# A nanobody against a bacterial PTS EIIA domain

The starting design is a 123-residue nanobody that sits on its target, a bacterial PTS EIIA type-2 domain-containing protein, mainly through its CDR3 loop. None of these binders has been made or assayed, so every structure and binding effect is a prediction.

Target sequence: MLLSSVLSPTSILLPIKSEERDSVIRELLEVMQFDSEEISREKIYSAILEREAVSSTGIGEGVAIPHAKCDIQEEMVIAFGITEKPVDFHAMDGKPVRIVFLLLSRKNAAGPHIRMLANIARLMRNDRFAKKILLCKTRGEVLHLITEEESEETK

Starting nanobody: QVQLQESGGGLVQAGGSLRLSCAASGRGAHLAVMGWFRQAPGKEREFVTAINYSGSSTNYADSVKGRFTISRDNAKNTAYLQMNSLKPEDTAVYYCAGSLFNYPLTEENVLYWGQGTQVTVSS

The predicted pose of the binder on its target:
């Protein structure tokens, strides 16, 4: 499953205006489009924060991937944003974060959930790609760069 | 790009010891979980052990508990596997594995694999 096939333009924030980790997560959750038959958005927010408290999802080099499995209809939904200012996610490398992906998955989608986390991490470890994504000014530029990078990886 | 390099494999008699090392290098080599899998000839690769970043949580396959000890040195981005009381059934290629998330280490969540190092235990 490709990141470009899951990420919707309406779930891209340029910029994320919040300056603190928990507020960044909430701001991203507010733009995500999903059907939650048995769980409120506040309970989803709490689940994400509980997961974050176990260990930071700041994977280093300015990237964080807050995530949770929850009672949603969709297999997976993703929001993306670039913060206006660097934000402390307590990343293991001690660096602040500007690139944030929020990933929600259905509870029975553990395999796809783990694979998407790994895919995002792999993309962001490409330093040239990470630098290019930070320069994007529009949602279309973000989607184009992700699509282009994923097509090169599948060659 | 993170690269994992194993060392320390070789031939040893049953009852002997070996120590494997796995050095993580490259941009972003701060791995939340490091561990080891092994693959014997004709068998599927299996989990051996894993350790989280702080060293506070370790996990071992039942077949190696009490004989193997995992540790890590975060200043060197290196994990170590001390293998004691080795048995012929421990003969395998040992793969270092790493992940960026603090989850139990499984084939699905391993982000980086080493090339593998051969351990051969003779009777």

Numbering runs sequentially along each chain and follows no antibody scheme. In CDR3, Phe101 rests against the target's Ile59, Ile65, His67 and Leu117, while Tyr103 hydrogen-bonds to target Arg51 and His67. From the same loop, Leu100 touches target Ile59 and Arg125, Asn102 meets target Ser55, and Asn109 lies by target Ile114. Arg27 of CDR1 forms salt bridges with the target's Glu61 and Asp127 and a hydrogen bond to its Arg125 backbone. Tyr53 of CDR2 leans on target Met92.

Each round tries substitutions on the running best, initially this design.

## The CDR3 tip and its neighbouring loops

Round 1 pairs Phe101Arg with Tyr103Leu in CDR3, and the variant is predicted to bind worse. It has no reliable pose, so its contacts are unknown. A charge in the phenylalanine's largely hydrophobic site is a plausible cost, as is removing the tyrosine hydroxyl beside target Arg51 and His67, but the effects cannot be separated.

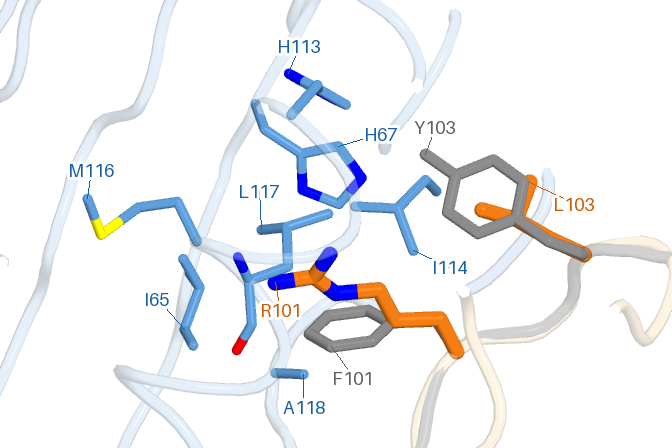
Phe101Arg and Tyr103Leu are laid onto the earlier pose near target Ile65, His67 and Leu117, with old side chains gray, new ones orange and target residues blue. Throughout, dashed lines are the polar contacts of just the one model drawn; the text counts only contacts that most of the models share.

In round 2, Tyr53Ile in CDR2 and Leu100Arg in CDR3 together underperform badly in silico. The variant cannot be placed with confidence. Binder Leu100 lies against target Ile59 and Arg125, so an arginine there may meet a like charge; the smaller isoleucine may also lose the tyrosine's contact with target Met92.

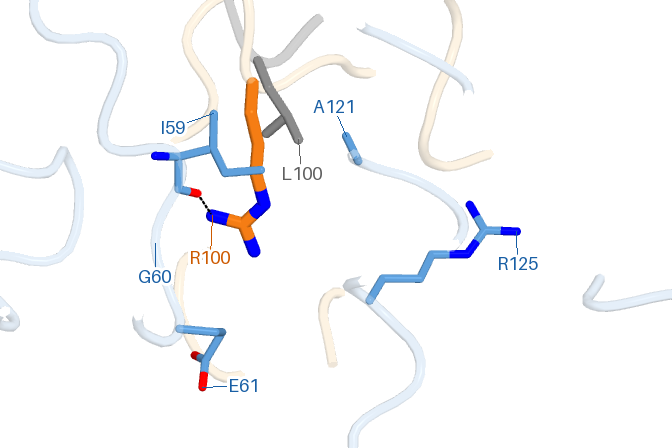
Leu100Arg is shown with target Ile59, Ala121 and Arg125.

Round 3 makes Arg27Phe and Gly28Asn in CDR1, and the result is inferior by the score. Again no dependable pose emerges. Phenylalanine cannot reproduce the arginine's salt bridges to target Glu61 and Asp127, which is a likely cost. The glycine only grazes target Glu61 and Arg125, and the effect of replacing it is unresolved.

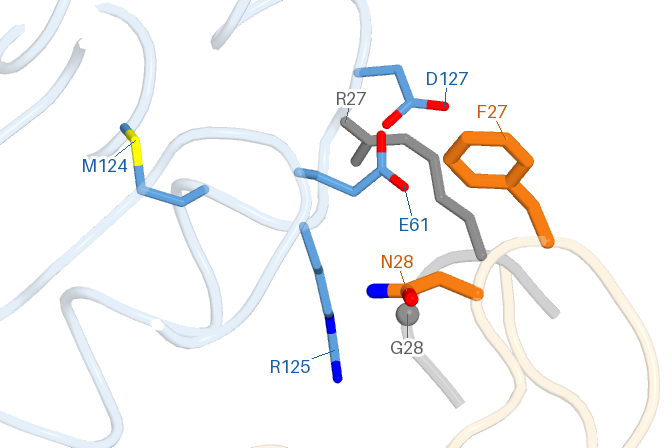
Arg27Phe and Gly28Asn appear beside target Glu61, Arg125 and Asp127.

Round 4 tries Phe101Leu alone, which is predicted to bind far better and becomes the running best. The leucine keeps target Leu117, gives up Ile59, Ile65 and His67, and picks up Ala118. Elsewhere, binder Asn102 gains a hydrogen bond to target Ser55, binder Tyr112 gains one to target Arg125, and binder Tyr103 reaches target Ile114. Binder Arg27 stops packing against target Asp127. The smaller hydrophobic side chain may let the loop settle differently, so the benefit need not arise at the substituted position.

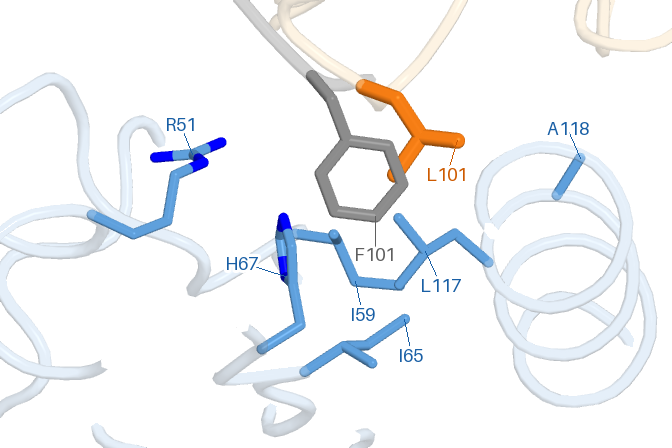
Phe101Leu is drawn among target Ile59, Ile65, His67, Leu117 and Ala118.

## CDR1 and CDR3 around the target's Glu61 and Arg125

Round 5 introduces Leu111Asp and Tyr112Trp at the end of CDR3 and is far inferior by the score. In the running best, the leucine lies along target Arg122 and Arg125, and the tyrosine hydrogen-bonds to the latter. Aspartate might seem a natural partner for arginines, but their long carbon stems also offer a surface for hydrophobic packing. Losing that packing, or the hydrogen bond, could explain the result, though there is no trustworthy pose to check.

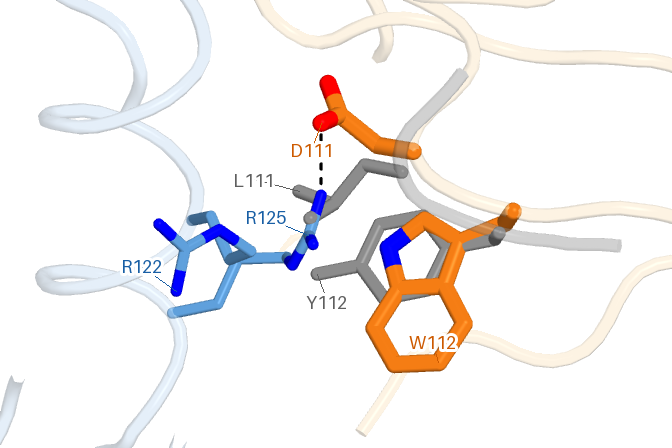
Leu111Asp and Tyr112Trp are shown with target Arg122 and Arg125.

With Arg27Gln and Tyr112Arg, round 6 underperforms in silico. Binder Gln27 still touches target Glu61, but a neutral hydrogen bond replaces the salt bridge. Binder Arg112 finds no stable partner, losing the tyrosine's bond to target Arg125. These losses apparently outweigh both the removal of a like charge near target Lys95 and a new contact between binder Leu100 and target Ala121.

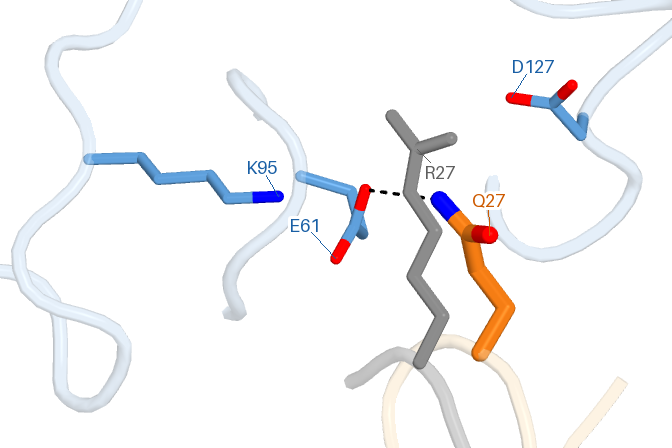
Arg27Gln appears with target Glu61, Lys95 and Asp127.

Round 7 tests Gly28Phe in CDR1, and predicted binding is essentially unchanged, so it is not carried forward. Where glycine offers almost nothing, the ring covers target Ile59, Gly60, Glu61, Met124 and Arg125. Binder Arg27 also gains hydrogen bonds to the target backbone at Met124 and Arg125. CDR3 loses ground, however: Leu100 leaves target Arg125, Leu101 leaves target Ala118, and Asn102 drops its bond to target Ser55. The gains and losses seem to cancel.

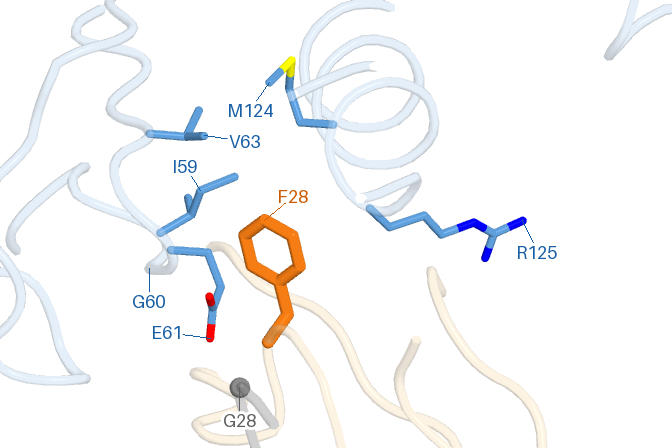
Gly28Phe is drawn with target Ile59, Gly60, Glu61, Met124 and Arg125.

Round 8 combines His30Met in CDR1 with Leu100Gln and comes out about level by the score, leaving the running best in place. Methionine touches target Met92 and Asp93 as histidine does, and glutamine keeps target Ile59 while releasing Arg125. CDR3 gains packing on target Ala121 and a backbone hydrogen bond to target Arg122, perhaps offsetting the lost bond from binder Tyr112 to target Arg125.

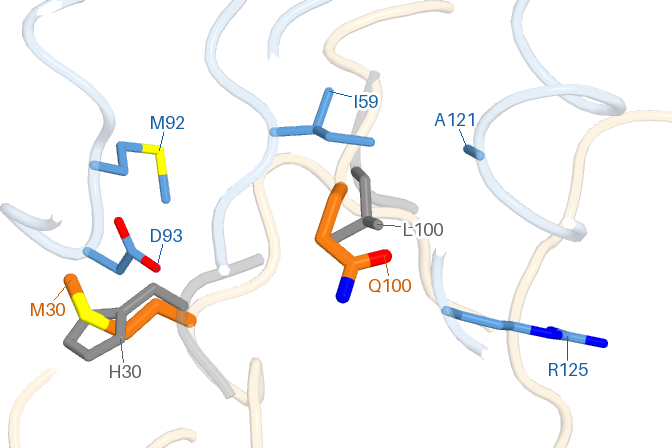
His30Met and Leu100Gln are shown near target Ile59, Met92, Asp93 and Arg125.

Arg27Trp and His30Phe make up round 9, which is predicted to bind much worse. Tryptophan spreads over target Glu61, Arg125 and Asp127 but cannot form a salt bridge, while phenylalanine retains target Met92 and Asp93. CDR3 also trades contacts, gaining some with target Thr57, Ile59 and Ala121 and losing others with Ala118, Ile114 and Ser55. Bulk looks like a poor replacement for charge at binder position 27, although either substitution could contribute.

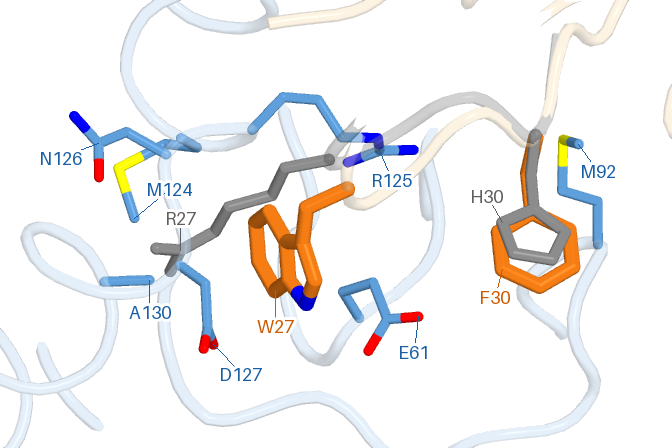
Arg27Trp and His30Phe appear near target Glu61, Met92, Arg125 and Asp127, with the old binder laid onto the new pose.

Round 10 brings His30Asn and Leu101Met, and it underperforms by a wide margin in silico. No convincing pose is found. The shorter asparagine might lose the histidine's hold on target Met92 and Asp93, or flexible methionine might fit target Leu117 and Ala118 less well than leucine, but both ideas are conjecture.

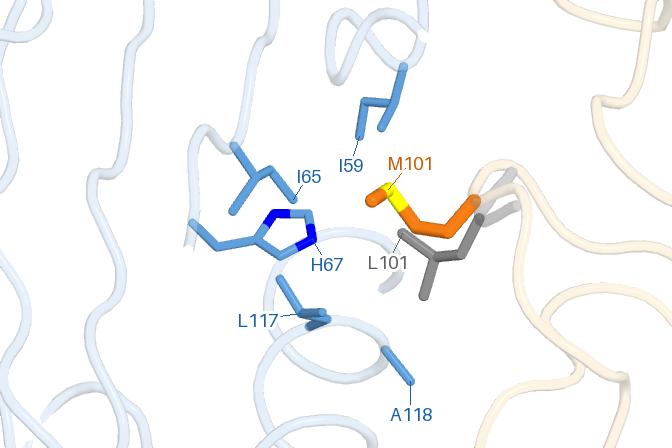
Leu101Met is drawn with target Ile59, Ile65, Leu117 and Ala118.

In round 11, Leu100Asn makes no appreciable difference to predicted binding and is not kept. The asparagine exchanges packing on target Ile59 and Arg125 for a hydrogen bond to the Ile59 backbone. The rest of CDR3 responds as in round 8, suggesting that binder position 100 tolerates a neutral polar side chain.

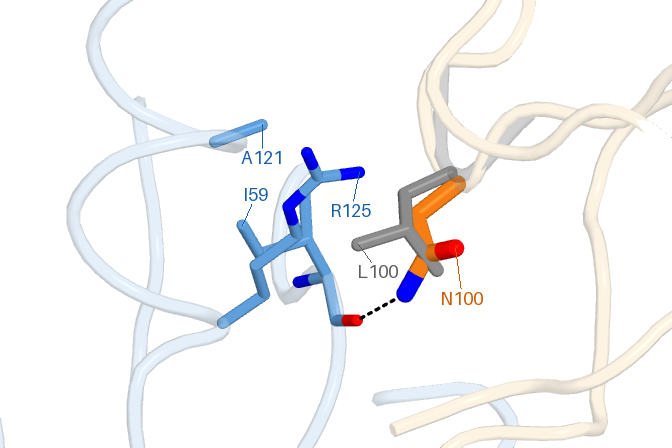
Leu100Asn is shown beside target Ile59, Ala121 and Arg125.

Round 12 joins Gly28Phe to Tyr112Gln; the pair is superior by the score, and both enter the running best. The ring makes the contacts seen in round 7, with the same losses in CDR3. Glutamine preserves the tyrosine's hydrogen bond to target Arg125, and the binder's framework Gln1 now rests against that arginine too. Since Gly28Phe alone is neutral, the gain appears to need Tyr112Gln, whether by itself or in concert with the ring. A slimmer side chain may ease crowding around target Arg125.

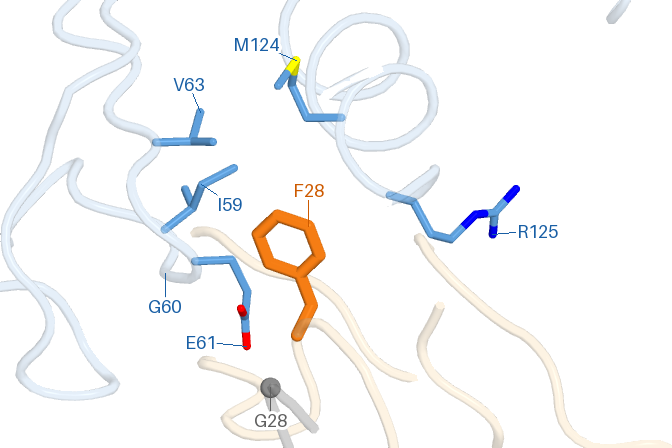
Gly28Phe appears among target Ile59, Glu61, Val63, Met124 and Arg125.

## CDR3 along the target's helices

Round 13 applies Leu100Phe and Tyr103Glu, giving a design predicted to bind far worse. The phenylalanine keeps target Ile59 and adds Ala121. Glutamate still hydrogen-bonds to target His67, but the tyrosine's packing on that histidine and its bond to target Arg51 disappear, and no salt bridge replaces them. Binder Glu108 also loses a backbone hydrogen bond to target Arg122. As in round 1, the tyrosine's ring and reach may matter, though neither round isolates them.

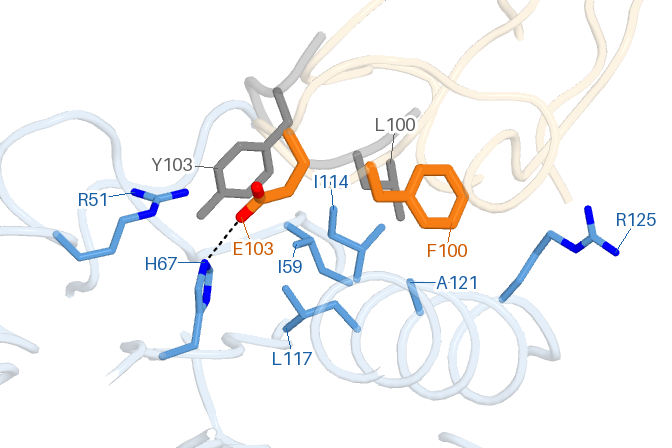
Leu100Phe and Tyr103Glu are drawn with target Arg51, Ile59, His67 and Ala121.

Asn109Leu, the sole substitution of round 14, outperforms the running best in silico and is carried forward. By this stage the asparagine only brushes target Ile114, Ala118 and Arg122, whereas leucine packs against Ile114. Matching a hydrophobic helix residue with a hydrophobic partner is the likely benefit. Among the accompanying shifts, the backbone of binder Phe28 gains a hydrogen bond to target Glu61, and binder Leu101 exchanges target Thr57 and Ile59 for Ala118.

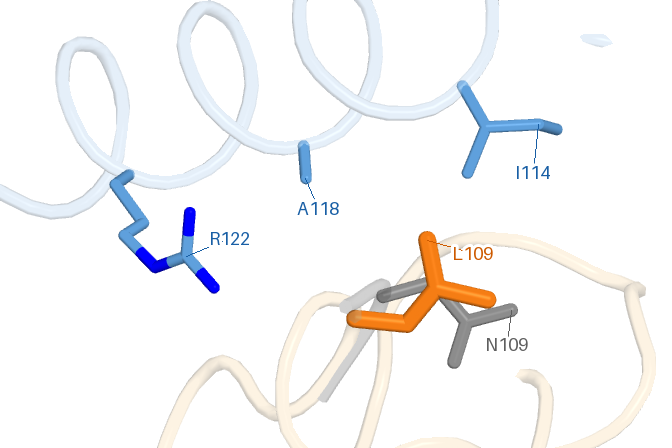
Asn109Leu is shown with target Ile114, Ala118 and Arg122.

Round 15 tries Leu111Arg, which is far inferior by the score. The new side chain still lies along target Arg122 and Arg125, but it brings a positive charge close to both. The leucine's backbone hydrogen bond to target Arg125 is gone, as is the one from binder Phe28 to target Glu61. Charge repulsion is the simplest reading.

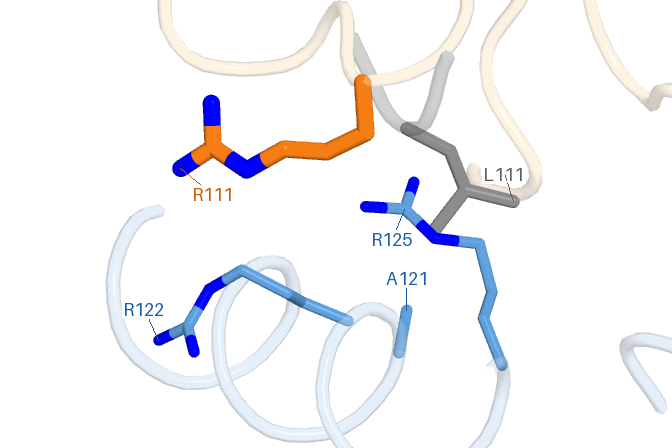
Leu111Arg appears beside target Ala121, Arg122 and Arg125.

Round 16 couples Leu101Phe with Glu108Thr, is predicted to bind better, and becomes the running best. The restored ring spans target Ile59, Ile65, Leu117 and Ala121, where leucine reaches Leu117 and Ala118. Threonine gives up the glutamate's salt bridge with target Arg115 but keeps the packing there and the backbone bond to target Arg122. Binder Leu111 also regains target Ala121.

This reverses the substitution favored in round 4. The ring now meets target Ala121 in place of His67, so it may fit differently in the altered binder. Alternatively, the threonine may supply the gain, since the two are not tested separately here.

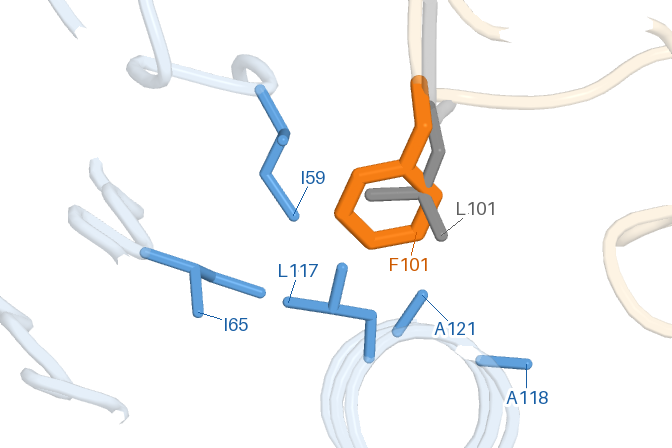
Leu101Phe is drawn among target Ile59, Ile65, Leu117, Ala118 and Ala121.

In round 17, Leu111Val underperforms in silico. Valine retains the backbone hydrogen bond to target Arg125 but loses the leucine's packing on target Ala121, Arg122 and Arg125. With no other contacts changing, the inference is that hydrophobic character is insufficient without the length to reach the helix.

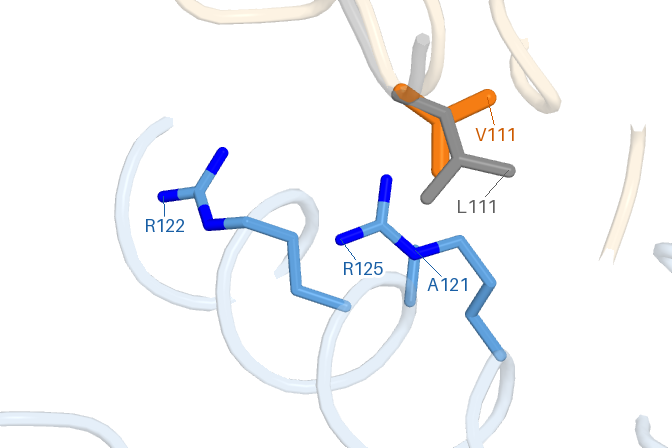
Leu111Val is shown near target Ala121, Arg122 and Arg125.

Round 18 makes Leu111Gly, and the variant is predicted to bind much worse. The same packing vanishes while the backbone bond survives, and this time the losses spread. Binder Phe101 leaves target Ile59, and binder Phe28 and Thr108 lose their backbone bonds to target Glu61 and Arg122, respectively. Glycine's flexibility may loosen a loop that valine still partly supports.

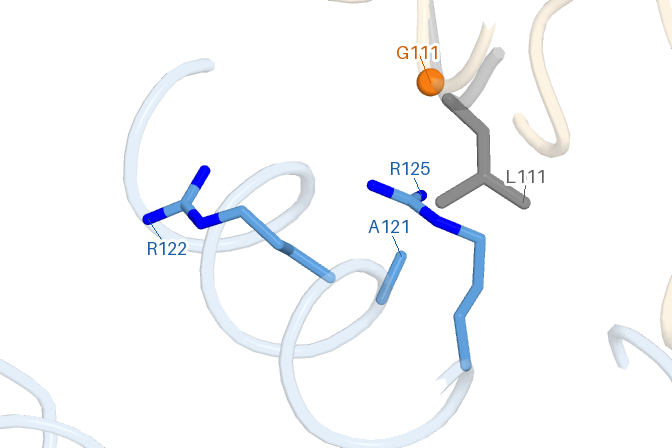
Leu111Gly appears with target Ala121, Arg122 and Arg125.

## The whole interface

The overall best is the design from round 16, carrying Gly28Phe, Glu108Thr, Asn109Leu and Tyr112Gln, with position 101 back at phenylalanine. Its interface is modelled with confidence, and it is predicted to bind far better than the starting nanobody.

Final sequence: QVQLQESGGGLVQAGGSLRLSCAASGRFAHLAVMGWFRQAPGKEREFVTAINYSGSSTNYADSVKGRFTISRDNAKNTAYLQMNSLKPEDTAVYYCAGSLFNYPLTETLVLQWGQGTQVTVSS

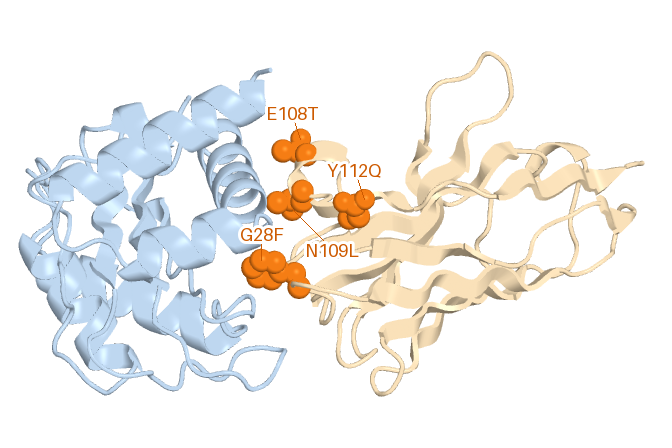
The final complex is shown with the target pale blue, the binder pale orange and the side chains that differ from the start as orange spheres.

The predictions favor a CDR3 that lays hydrophobic side chains along the target's helical stretch from Ile114 to Arg125. The clearest evidence is for leucine at binder position 109, against target Ile114, and at binder position 111, across target Ala121, Arg122 and Arg125. Binder position 101 suits leucine or phenylalanine beside target Leu117, with the choice perhaps depending on its neighbours.

Around this core, the favored designs keep binder Arg27 paired with target Glu61 and Asp127, and binder Tyr103 bonded to target Arg51 and His67, although both are only ever replaced alongside another residue. Likewise, the binder's Phe28 and Gln112 are favored as a pair, and its Thr108 in company with Phe101. Binder position 100 accepts leucine, asparagine or glutamine, and position 30 histidine or methionine.

The predictions argue most directly against shortening binder Leu111 or placing a positive charge there beside the target's arginines. More tentatively, they disfavor charged side chains at binder positions 100, 101 and 103, and trading the salt bridges of binder Arg27 for a neutral side chain, however much surface it covers.